# Antibody binding to the bulb-type lectin domain of rice LECRK4

The target is the bulb-type lectin domain of the G-type lectin S-receptor-like serine/threonine-protein kinase LECRK4 from Oryza sativa subsp. indica.

Target sequence (residues cited without a prefix): QNISLGTSLTTQGPNNAWLSPSGDFAFGFRPIDGNSSFYLLAIWFNKISDKTATWYAKTSEQEPQPIQVPSGSILQFTSTGVLSLRDPTNREVWNPGATGAPYASMLDTGNFVIAAAGGSTISWETF

Starting antibody Fv (heavy chain H: and light chain L:, each numbered sequentially): VH: QVQLVQSGAEVKKPGASVKVSCKGSGYTFTTNDIHWVRQAPGQRLEWIGEIFPGFGTAKYNQKFKGRVTLTVDISASTAYMELSSLRSEDTAVYYCARQYFGEEGTTFLDIWGQGTLVTVSS VL: DVVMTQSPLSLPVTPGEPASISCRSSQSLYLYNYGSFLNWYLQKPGQSPQLLIYGVSNRASGVPDRFSGSGSGTDFTLKISRVEAEDVGVYYCMQMLYLPFTFGQGTKVEIK

This is the structural model for those sequences.
Amino acid sequence: QNISLGTSLTTQGPNNAWLSPSGDFAFGFRPIDGNSSFYLLAIWFNKISDKTATWYAKTSEQEPQPIQVPSGSILQFTSTGVLSLRDPTNREVWNPGATGAPYASMLDTGNFVIAAAGGSTISWETF
Amino acid sequence: QVQLVQSGAEVKKPGASVKVSCKGSGYTFTTNDIHWVRQAPGQRLEWIGEIFPGFGTAKYNQKFKGRVTLTVDISASTAYMELSSLRSEDTAVYYCARQYFGEEGTTFLDIWGQGTLVTVSS
Amino acid sequence: DVVMTQSPLSLPVTPGEPASISCRSSQSLYLYNYGSFLNWYLQKPGQSPQLLIYGVSNRASGVPDRFSGSGSGTDFTLKISRVEAEDVGVYYCMQMLYLPFTFGQGTKVEIK
């Protein structure tokens, strides 16, 4: 249920999303428009055919743009408790800024959370 | 040196299947997608699909859905394209090519196999 | 499918003269933070395609600097500043942003 340190998602692999416990929500790589070779990092309703997104990662600019990544991209929850999205050239394209996290979770509320050090509070969340 | 070496020319009858191999060398085979592209006589290049050897996952041009299967044998550093229910229109040279990325993050096919002529005739 | 349209389709040239090939896509090939996903290939007679230009304007390894690419969004150009005999063949533009990936019709460059 909790996402452990050292785990990852890939666009090309069998593991391209982390599911909430019920399976109602997924956090991971969602294809753009279904025909694109690019992906959003998104949360979507996982039990409907349309896979409607409820959240996706955006740039930190004044006018945020959707972060879009090609096949070959990887999302890592590193051994140091950092969540990092990298494209195939190993360029980091998104990082929520949390550090030292003991775990992360995709919740049945539709919220993806990164736990704070100590594990009892939230250091970052999609809500 | 990075190379992709393909299997030899094939002659097939309509309705048959063909399996073309593409052996990679000079790089870590599991790190790059392998694409398949064909060229019928006098026509433009046409993308068939791609496979990521690390996980064996493939994407296909919907034009070929149901007739093409892409697979890999990691231990042999070899990708395969199998095309079934062959028609005379499938007569073409079939290429494999390796995907790579520029420093800016755009992508391209940097190394191509020599091509495999598949002829479909009755 | 994204349609790639090249012009001209046939380009007879005199050695030493410049050549220019146009490629237009039916939709923008630009992606924020990456640039445009437009590549150029040369297929010499009897050979496999070989990469010339990637990402609109970056020359592939070993490609002479007489080849240059430019453009943005939907309109792209390949230029050869002085055509040499070894440059004969068919030139293709290719988009690699939207599945299925698609090529232009090709431009046959030949010595007149």
């Amino acid at each position: 249920q909790n996402i452990s340190l050292g785990t990852s998602l890939t666009t090309q692999g069998p593991n391209n999303a982390w599911l909430s416990p019920s399976g109602d929500f997924a956090f991971g790589f969602r294809p753009i428009d279904g025909n694109s070779s690019f992906y959003l990092l998104a949360i979507w309703f996982n039990k409907i055919s349309d896979k409607t997104a409820t959240w996706y990662a955006k740039t930190s600019e004044q006018e945020p743009q959707p972060i879009q990544v090609p096949s070959g991209s990887i999302l890592q929850f590193t051994s140091t408790g950092v969540l990092s999205l990298r494209d195939p050239t190993n360029r980091e394209v998104w990082n929520p800024g949390a550090t030292g996290a003991p775990y992360a979770s995709m919740l049945d509320t539709g919220n993806f959370v990164i736990a704070a050090a100590g594990g009892s509070t939230i250091s970052w969340e999609t809500f | 040196q990075v190379q992709l070496v393909q299997s030899g020319a094939e002659v097939k009858k309509p309705g048959a299947s063909v399996k073309v191999s593409c052996k990679g060398s000079g790089y870590t085979f599991t790190t790059n997608d392998i694409h398949w592209v064909r060229q019928a006589p006098g026509q433009r290049l046409e993308w068939i699909g791609e496979i990521f050897p690390g996980f064996g996952t493939a994407k296909y041009n919907q034009k070929f859905k149901g007739r093409v299967t892409l697979t890999v044998d990691i231990s042999a550093s070899t990708a395969y394209m199998e095309l079934s229910s062959l028609r005379s229109e499938d007569t073409a040279v079939y290429y494999c090519a390796r995907q790579y990325f520029g420093e800016e993050g755009t992508t391209f096919l940097d190394i191509w196999g020599q091509g495999t002529l598949v002829t479909v005739s009755s | 499918d994204v349609v790639m349209t090249q012009s001209p389709l046939s380009l007879p040239v005199t050695p030493g003269e410049p050549a220019s090939i146009s490629c237009r896509s039916s939709q923008s090939l630009y992606l924020y933070n990456y640039g445009s996903f437009l590549n150029w290939y040369l297929q010499k007679p009897g050979q496999s395609p070989q990469l010339l230009i990637y990402g609109v304007s970056n020359r592939a390894s070993g490609v002479p600097d007489r080849f240059s690419g430019s453009g943005s969004g939907t309109d792209f150009t390949l230029k050869i500043s002085r055509v040499e005999a070894e440059d004969v063949g068919v030139y293709y533009c290719m988009q690699m942003l939207y599945l299925p990936f698609t090529f232009g019709q090709g431009t046959k460059v030949e010595i007149k």

All structures and binding effects described here are computed predictions, not laboratory measurements.

## The heavy-chain loops and CDR-L1

Step 1. What happens with threonine in place of both H:Asp33 and L:Tyr34?

Prediction: Computed binding goes down sharply. In the parent (the best design so far), H:Asp33 hydrogen-bonds to Gln12, while L:Tyr34 lies against Phe38 and Pro70 and hydrogen-bonds to Asp87. The mutant has no reliable modelled position on the target. Threonine may be too short to reach these partners, but neither mutation can be blamed alone.

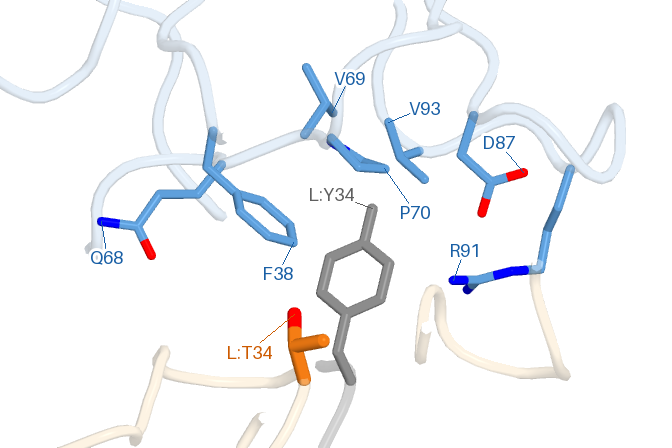
Threonine (orange) in place of L:Tyr34 (gray), with target residues including Phe38, Pro70 and Asp87 in blue. The close-ups each come from a single predicted structure, whose polar contacts are dashed; only those that persist from model to model count as bonds in the text.

Step 2. What about glutamate in place of H:Thr57 and arginine in place of L:Tyr32?

Prediction: The pair is expected to reduce affinity greatly. In the parent, H:Thr57 hydrogen-bonds to the Gln12 backbone, and L:Tyr32 hydrogen-bonds to Glu61 and rests on Gln65. Arginine might seem a natural partner for Glu61, but the mutant complex is too uncertain to show what either new charge does.

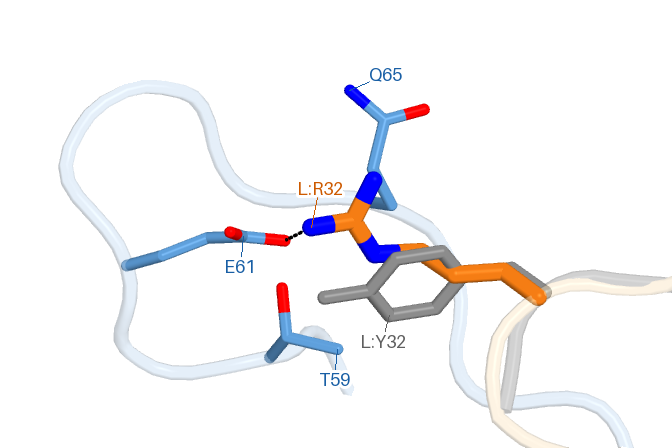
Arginine in place of L:Tyr32, with target Thr59, Glu61 and Gln65.

Step 3. How does the design fare with methionine in place of H:Lys59 and glutamine in place of L:Tyr34?

Prediction: Computed binding holds about steady, and the parent stays. The antibody shifts on the target. Methionine trades lysine's hydrogen bonds to Tyr39 and Ser71 for packing against Gln12 and Ser71, and glutamine trades tyrosine's contacts for a hydrogen bond to the Gln68 backbone. H:Phe52 and H:Phe55 gain contact with Gly72, while H:Thr57 loses its bond to the Gln12 backbone. Gains and losses appear to cancel.

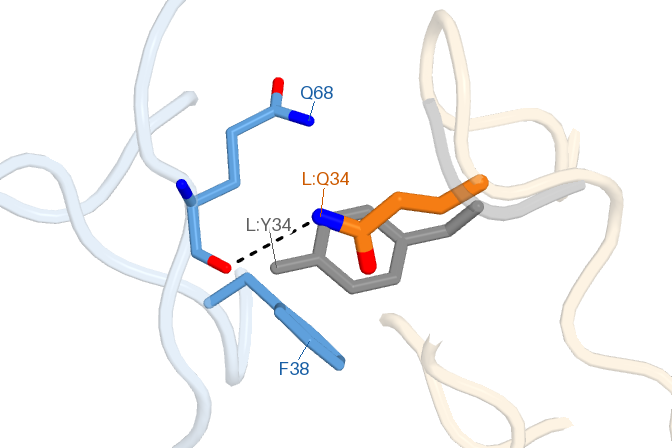
Glutamine in place of L:Tyr34, with target Phe38 and Gln68 and the old binder overlaid on the new pose.

Step 4. What follows from threonine in place of H:Lys59 and lysine in place of L:Asn33?

Prediction: These mutations are predicted to destabilize the complex severely, and no dependable arrangement emerges. L:Asn33 only grazes Arg91 in the parent. Threonine may miss Tyr39 and Ser71, or the new lysine may be repelled by Arg91; this step cannot separate the two.

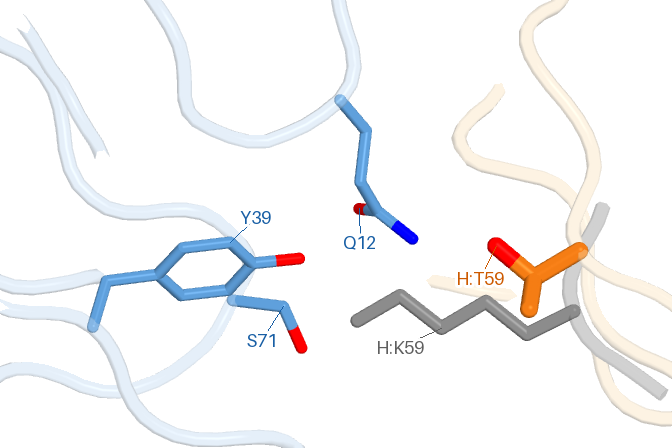
Threonine in place of H:Lys59, with target Gln12, Tyr39 and Ser71.

## The margins of CDR-H3 and CDR-L1

Step 5. What does valine in place of H:Tyr100 do?

Prediction: Expected affinity is essentially unchanged, so the parent stays. Neither side chain holds a lasting contact with the target. Elsewhere, H:Lys59 gains a hydrogen bond to the Ser36 backbone, while H:Phe52 leaves Gln12 and H:Phe55 leaves Thr10, in a reshuffle that seems to balance out.

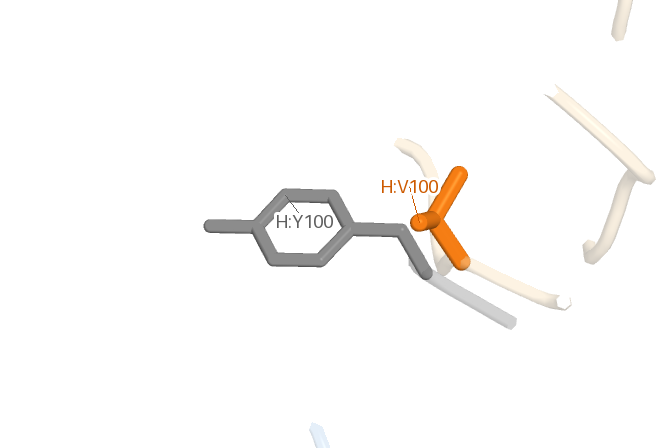
Valine in place of H:Tyr100, with no target residue near enough to draw.

Step 6. What is the effect of arginine in place of L:Asn33?

Prediction: This mutation is expected to enhance affinity greatly, and the mutant becomes the parent. Where asparagine merely brushes Arg91, arginine forms a salt bridge with Glu61. Its reach and positive charge probably explain the gain, which comes despite L:Tyr34 losing contact with Phe38. Lysine here in step 4 comes with a second mutation, so whether charge alone suffices is unknown.

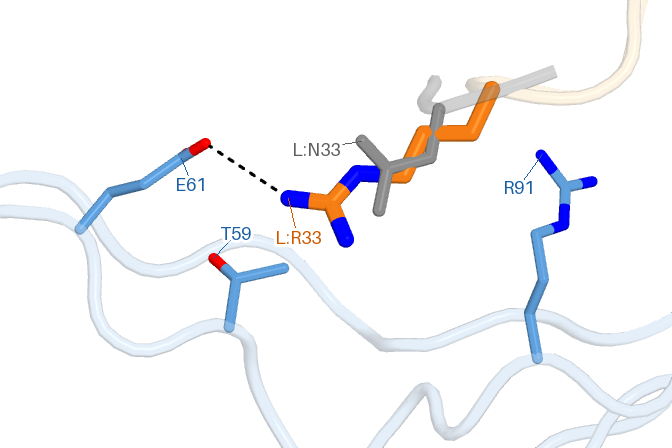
Arginine in place of L:Asn33, with target Thr59, Glu61 and Arg91.

Step 7. How does this parent respond to isoleucine in place of L:Tyr32?

Prediction: Computed binding goes down, and the parent stays. Tyrosine now only skims Glu61, and isoleucine makes equally faint contact with Gln68. H:Phe55 also loses Thr10, but the local contacts offer little explanation.

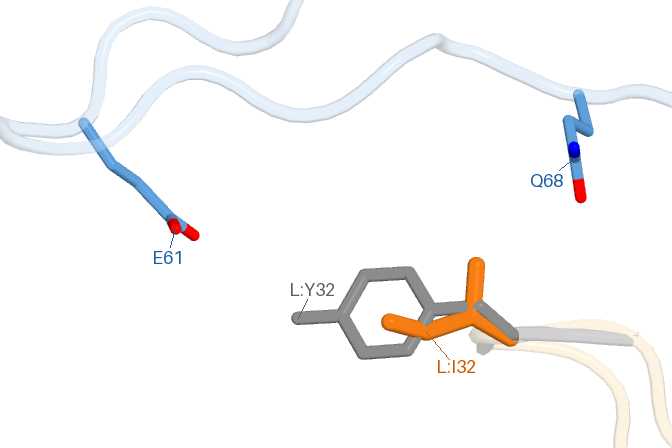
Isoleucine in place of L:Tyr32, with target Glu61 and Gln68.

## The heavy chain around target Gln12 and Ser37

Step 8. What comes of serine in place of H:Thr31 and arginine in place of H:Gln99?

Prediction: Predicted affinity falls steeply. Neither original residue consistently touches the target, and the mutant cannot be placed reliably, so contacts do not explain the result. A bulky, charged arginine might disturb CDR-H3, but its effect is not isolated.

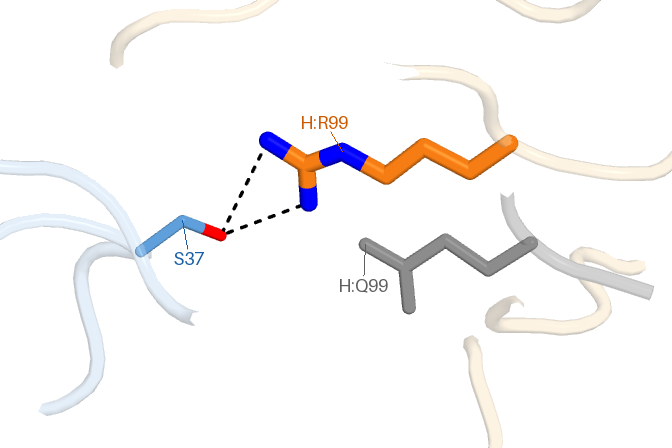
Arginine in place of H:Gln99, with target Ser37.

Step 9. What about glutamine in place of H:Asp33?

Prediction: The mutation is predicted to destabilize the complex strongly. Aspartate makes only glancing contact with Gln12 in this parent, as glutamine does with Gln12 and Ser71. Although some packing is gained elsewhere, H:Phe55 loses Gly13 and Pro14, and L:Tyr34 loses Pro70. Aspartate may help position the surrounding loops.

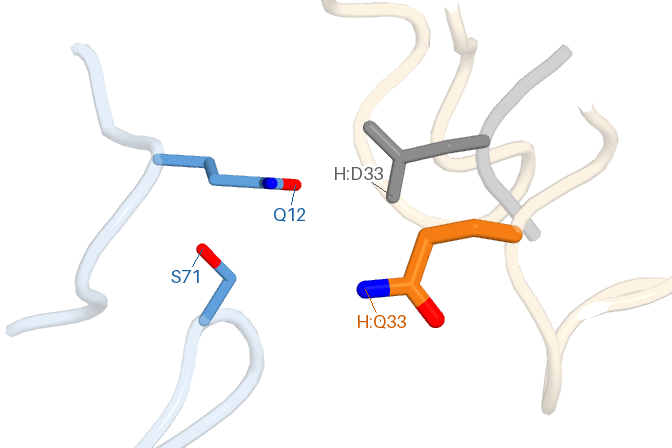
Glutamine in place of H:Asp33, with target Gln12 and Ser71.

Step 10. What happens with glutamine in place of H:Phe52?

Prediction: Computed binding goes far down. The parent's aromatic ring rests against Gln12, whereas the mutant finds no trustworthy binding position. A flexible, polar side chain probably cannot replace that broad, flat surface.

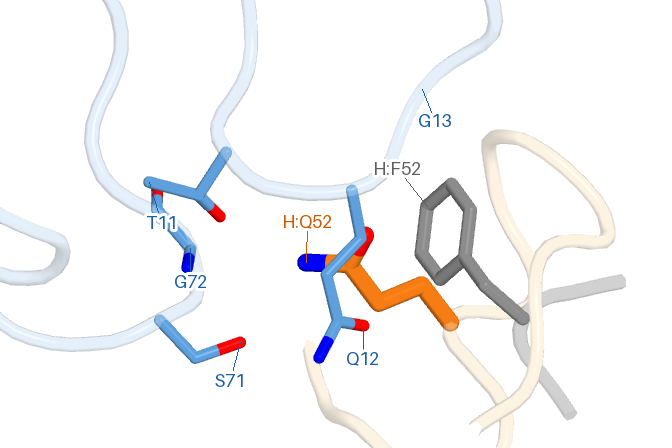
Glutamine in place of H:Phe52, with target residues including Gln12, Ser71 and Gly72.

## CDR-L3 and the target's Asn35 loop

Step 11. What does methionine in place of L:Tyr98 do?

Prediction: It is expected to reduce affinity substantially. Tyrosine lies across Asn35, Ser36 and Phe38, while methionine hardly reaches Asn35. Neighboring L:Leu97 also loses its hydrogen bonds to Ser37, suggesting that the ring helps keep the two loops aligned.

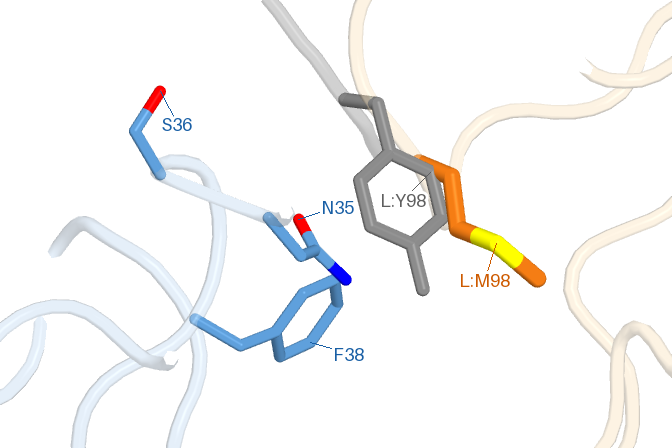
Methionine in place of L:Tyr98, with target Asn35, Ser36 and Phe38.

Step 12. How does glutamate in place of L:Leu99 fare?

Prediction: Predicted affinity falls sharply. Leucine's backbone hydrogen-bonds to the backbone of Asn35, and the mutant yields no credible complex. Glutamate has the same backbone groups, so the cause is presumably its side chain, which may be costly to shield from water.

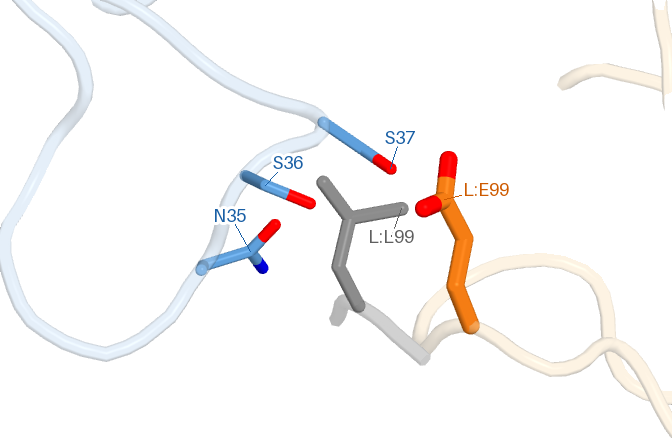
Glutamate in place of L:Leu99, with target Asn35, Ser36 and Ser37.

Step 13. And histidine in place of L:Leu99?

Prediction: Computed binding again goes far down, with the antibody's placement unresolved. An acid and a polar ring give the same result, which suggests that leucine's nonpolar shape supports the backbone pairing with Asn35.

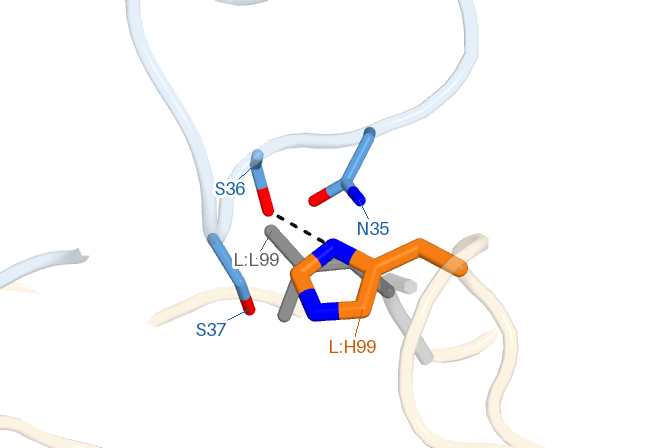
Histidine in place of L:Leu99, with target Asn35, Ser36 and Ser37.

## CDR-H3 and the tip of CDR-L1

Step 14. What results from valine in place of H:Tyr100 together with isoleucine in place of L:Tyr32?

Prediction: The pair is predicted to stabilize the complex, and both mutations join L:Arg33 in the parent. Neither new residue keeps contact with the target, and the faint touch of L:Tyr32 on Glu61 disappears, so contacts do not explain the gain. Valine alone is neutral in the starting design and isoleucine alone is unfavorable in step 7: a mutation's effect can depend on the rest of the sequence.

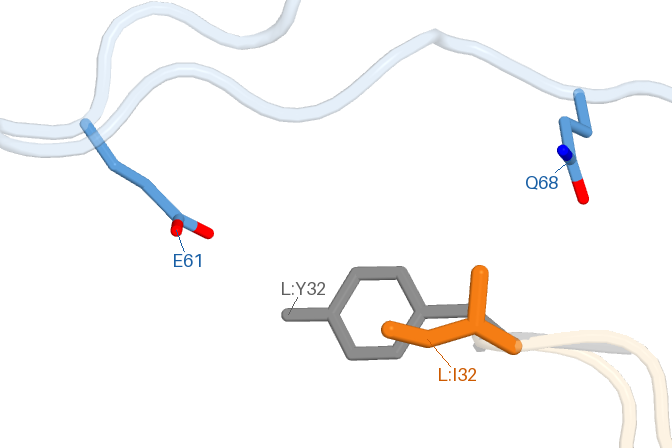
Isoleucine in place of L:Tyr32, with target Glu61 and Gln68.

Step 15. What is the effect of phenylalanine in place of H:Leu109?

Prediction: This mutation is expected to reduce affinity greatly. Neither residue engages the target steadily, yet H:Phe101 moves from Ser71 to Pro70, H:Phe55 loses Gln12, and L:Leu31 loses Gln68. The larger ring may reshape the base of CDR-H3 and so disturb the interface indirectly.

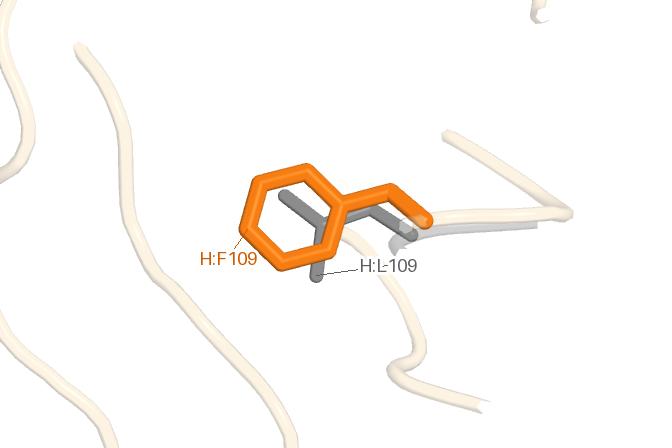
Phenylalanine in place of H:Leu109, with no target residue near enough to draw.

Step 16. What happens with tyrosine in place of H:Phe101?

Prediction: Predicted affinity rises, and the mutation is kept. Phenylalanine sits against Ser71 and Pro88; tyrosine sits against Gly72 and Pro88. The ring preserves the packing against proline, and its hydroxyl may suit the polar surroundings, although no new hydrogen bond appears.

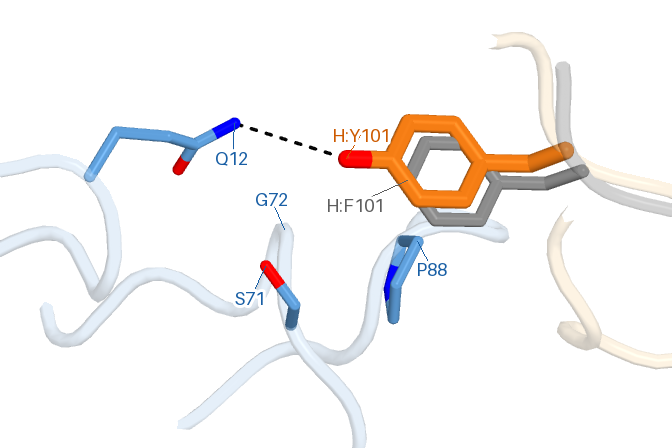
Tyrosine in place of H:Phe101, with target Gln12, Ser71, Gly72 and Pro88.

## The whole interface

The best design has arginine in place of L:Asn33, isoleucine in place of L:Tyr32, valine in place of H:Tyr100 and tyrosine in place of H:Phe101. Its computed binding is far better than that of the starting design, and its interface is modelled with confidence.

Its sequence: VH: QVQLVQSGAEVKKPGASVKVSCKGSGYTFTTNDIHWVRQAPGQRLEWIGEIFPGFGTAKYNQKFKGRVTLTVDISASTAYMELSSLRSEDTAVYYCARQVYGEEGTTFLDIWGQGTLVTVSS VL: DVVMTQSPLSLPVTPGEPASISCRSSQSLYLIRYGSFLNWYLQKPGQSPQLLIYGVSNRASGVPDRFSGSGSGTDFTLKISRVEAEDVGVYYCMQMLYLPFTFGQGTKVEIK

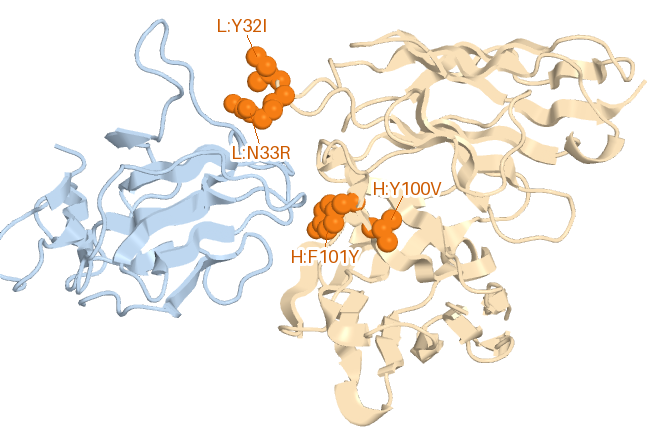
The final complex, with the target pale blue, the binder pale orange and side chains that differ from the start as orange spheres.

On the heavy chain, the predictions favor aromatic rings against the target's loops: H:Phe52 on Gln12, H:Phe55 on Thr10 and Gln12 to Pro14, and H:Tyr101 on Gly72 and Pro88. Polar H:Thr57 and H:Lys59 add hydrogen bonds to the Gln12 backbone and Tyr39.

On the light chain, they favor aromatic L:Tyr98 flanked by L:Leu97 and L:Leu99, whose backbones pair with Ser37 and Asn35. L:Leu31, L:Tyr34 and L:Phe37 cover Pro70, and L:Tyr34 hydrogen-bonds to Asp87, though glutamine there is tolerated alongside H:Met59. Long, positive L:Arg33 brings the largest predicted gain, although its salt bridge to Glu61 is not among the final design's steady contacts. H:Val100 and L:Ile32 are favored as a pair.

The predictions argue against giving up the rings of H:Phe52 or L:Tyr98, putting polar or charged residues in place of L:Leu99, and enlarging H:Asp33 or H:Leu109, even though these last two make little or no direct contact.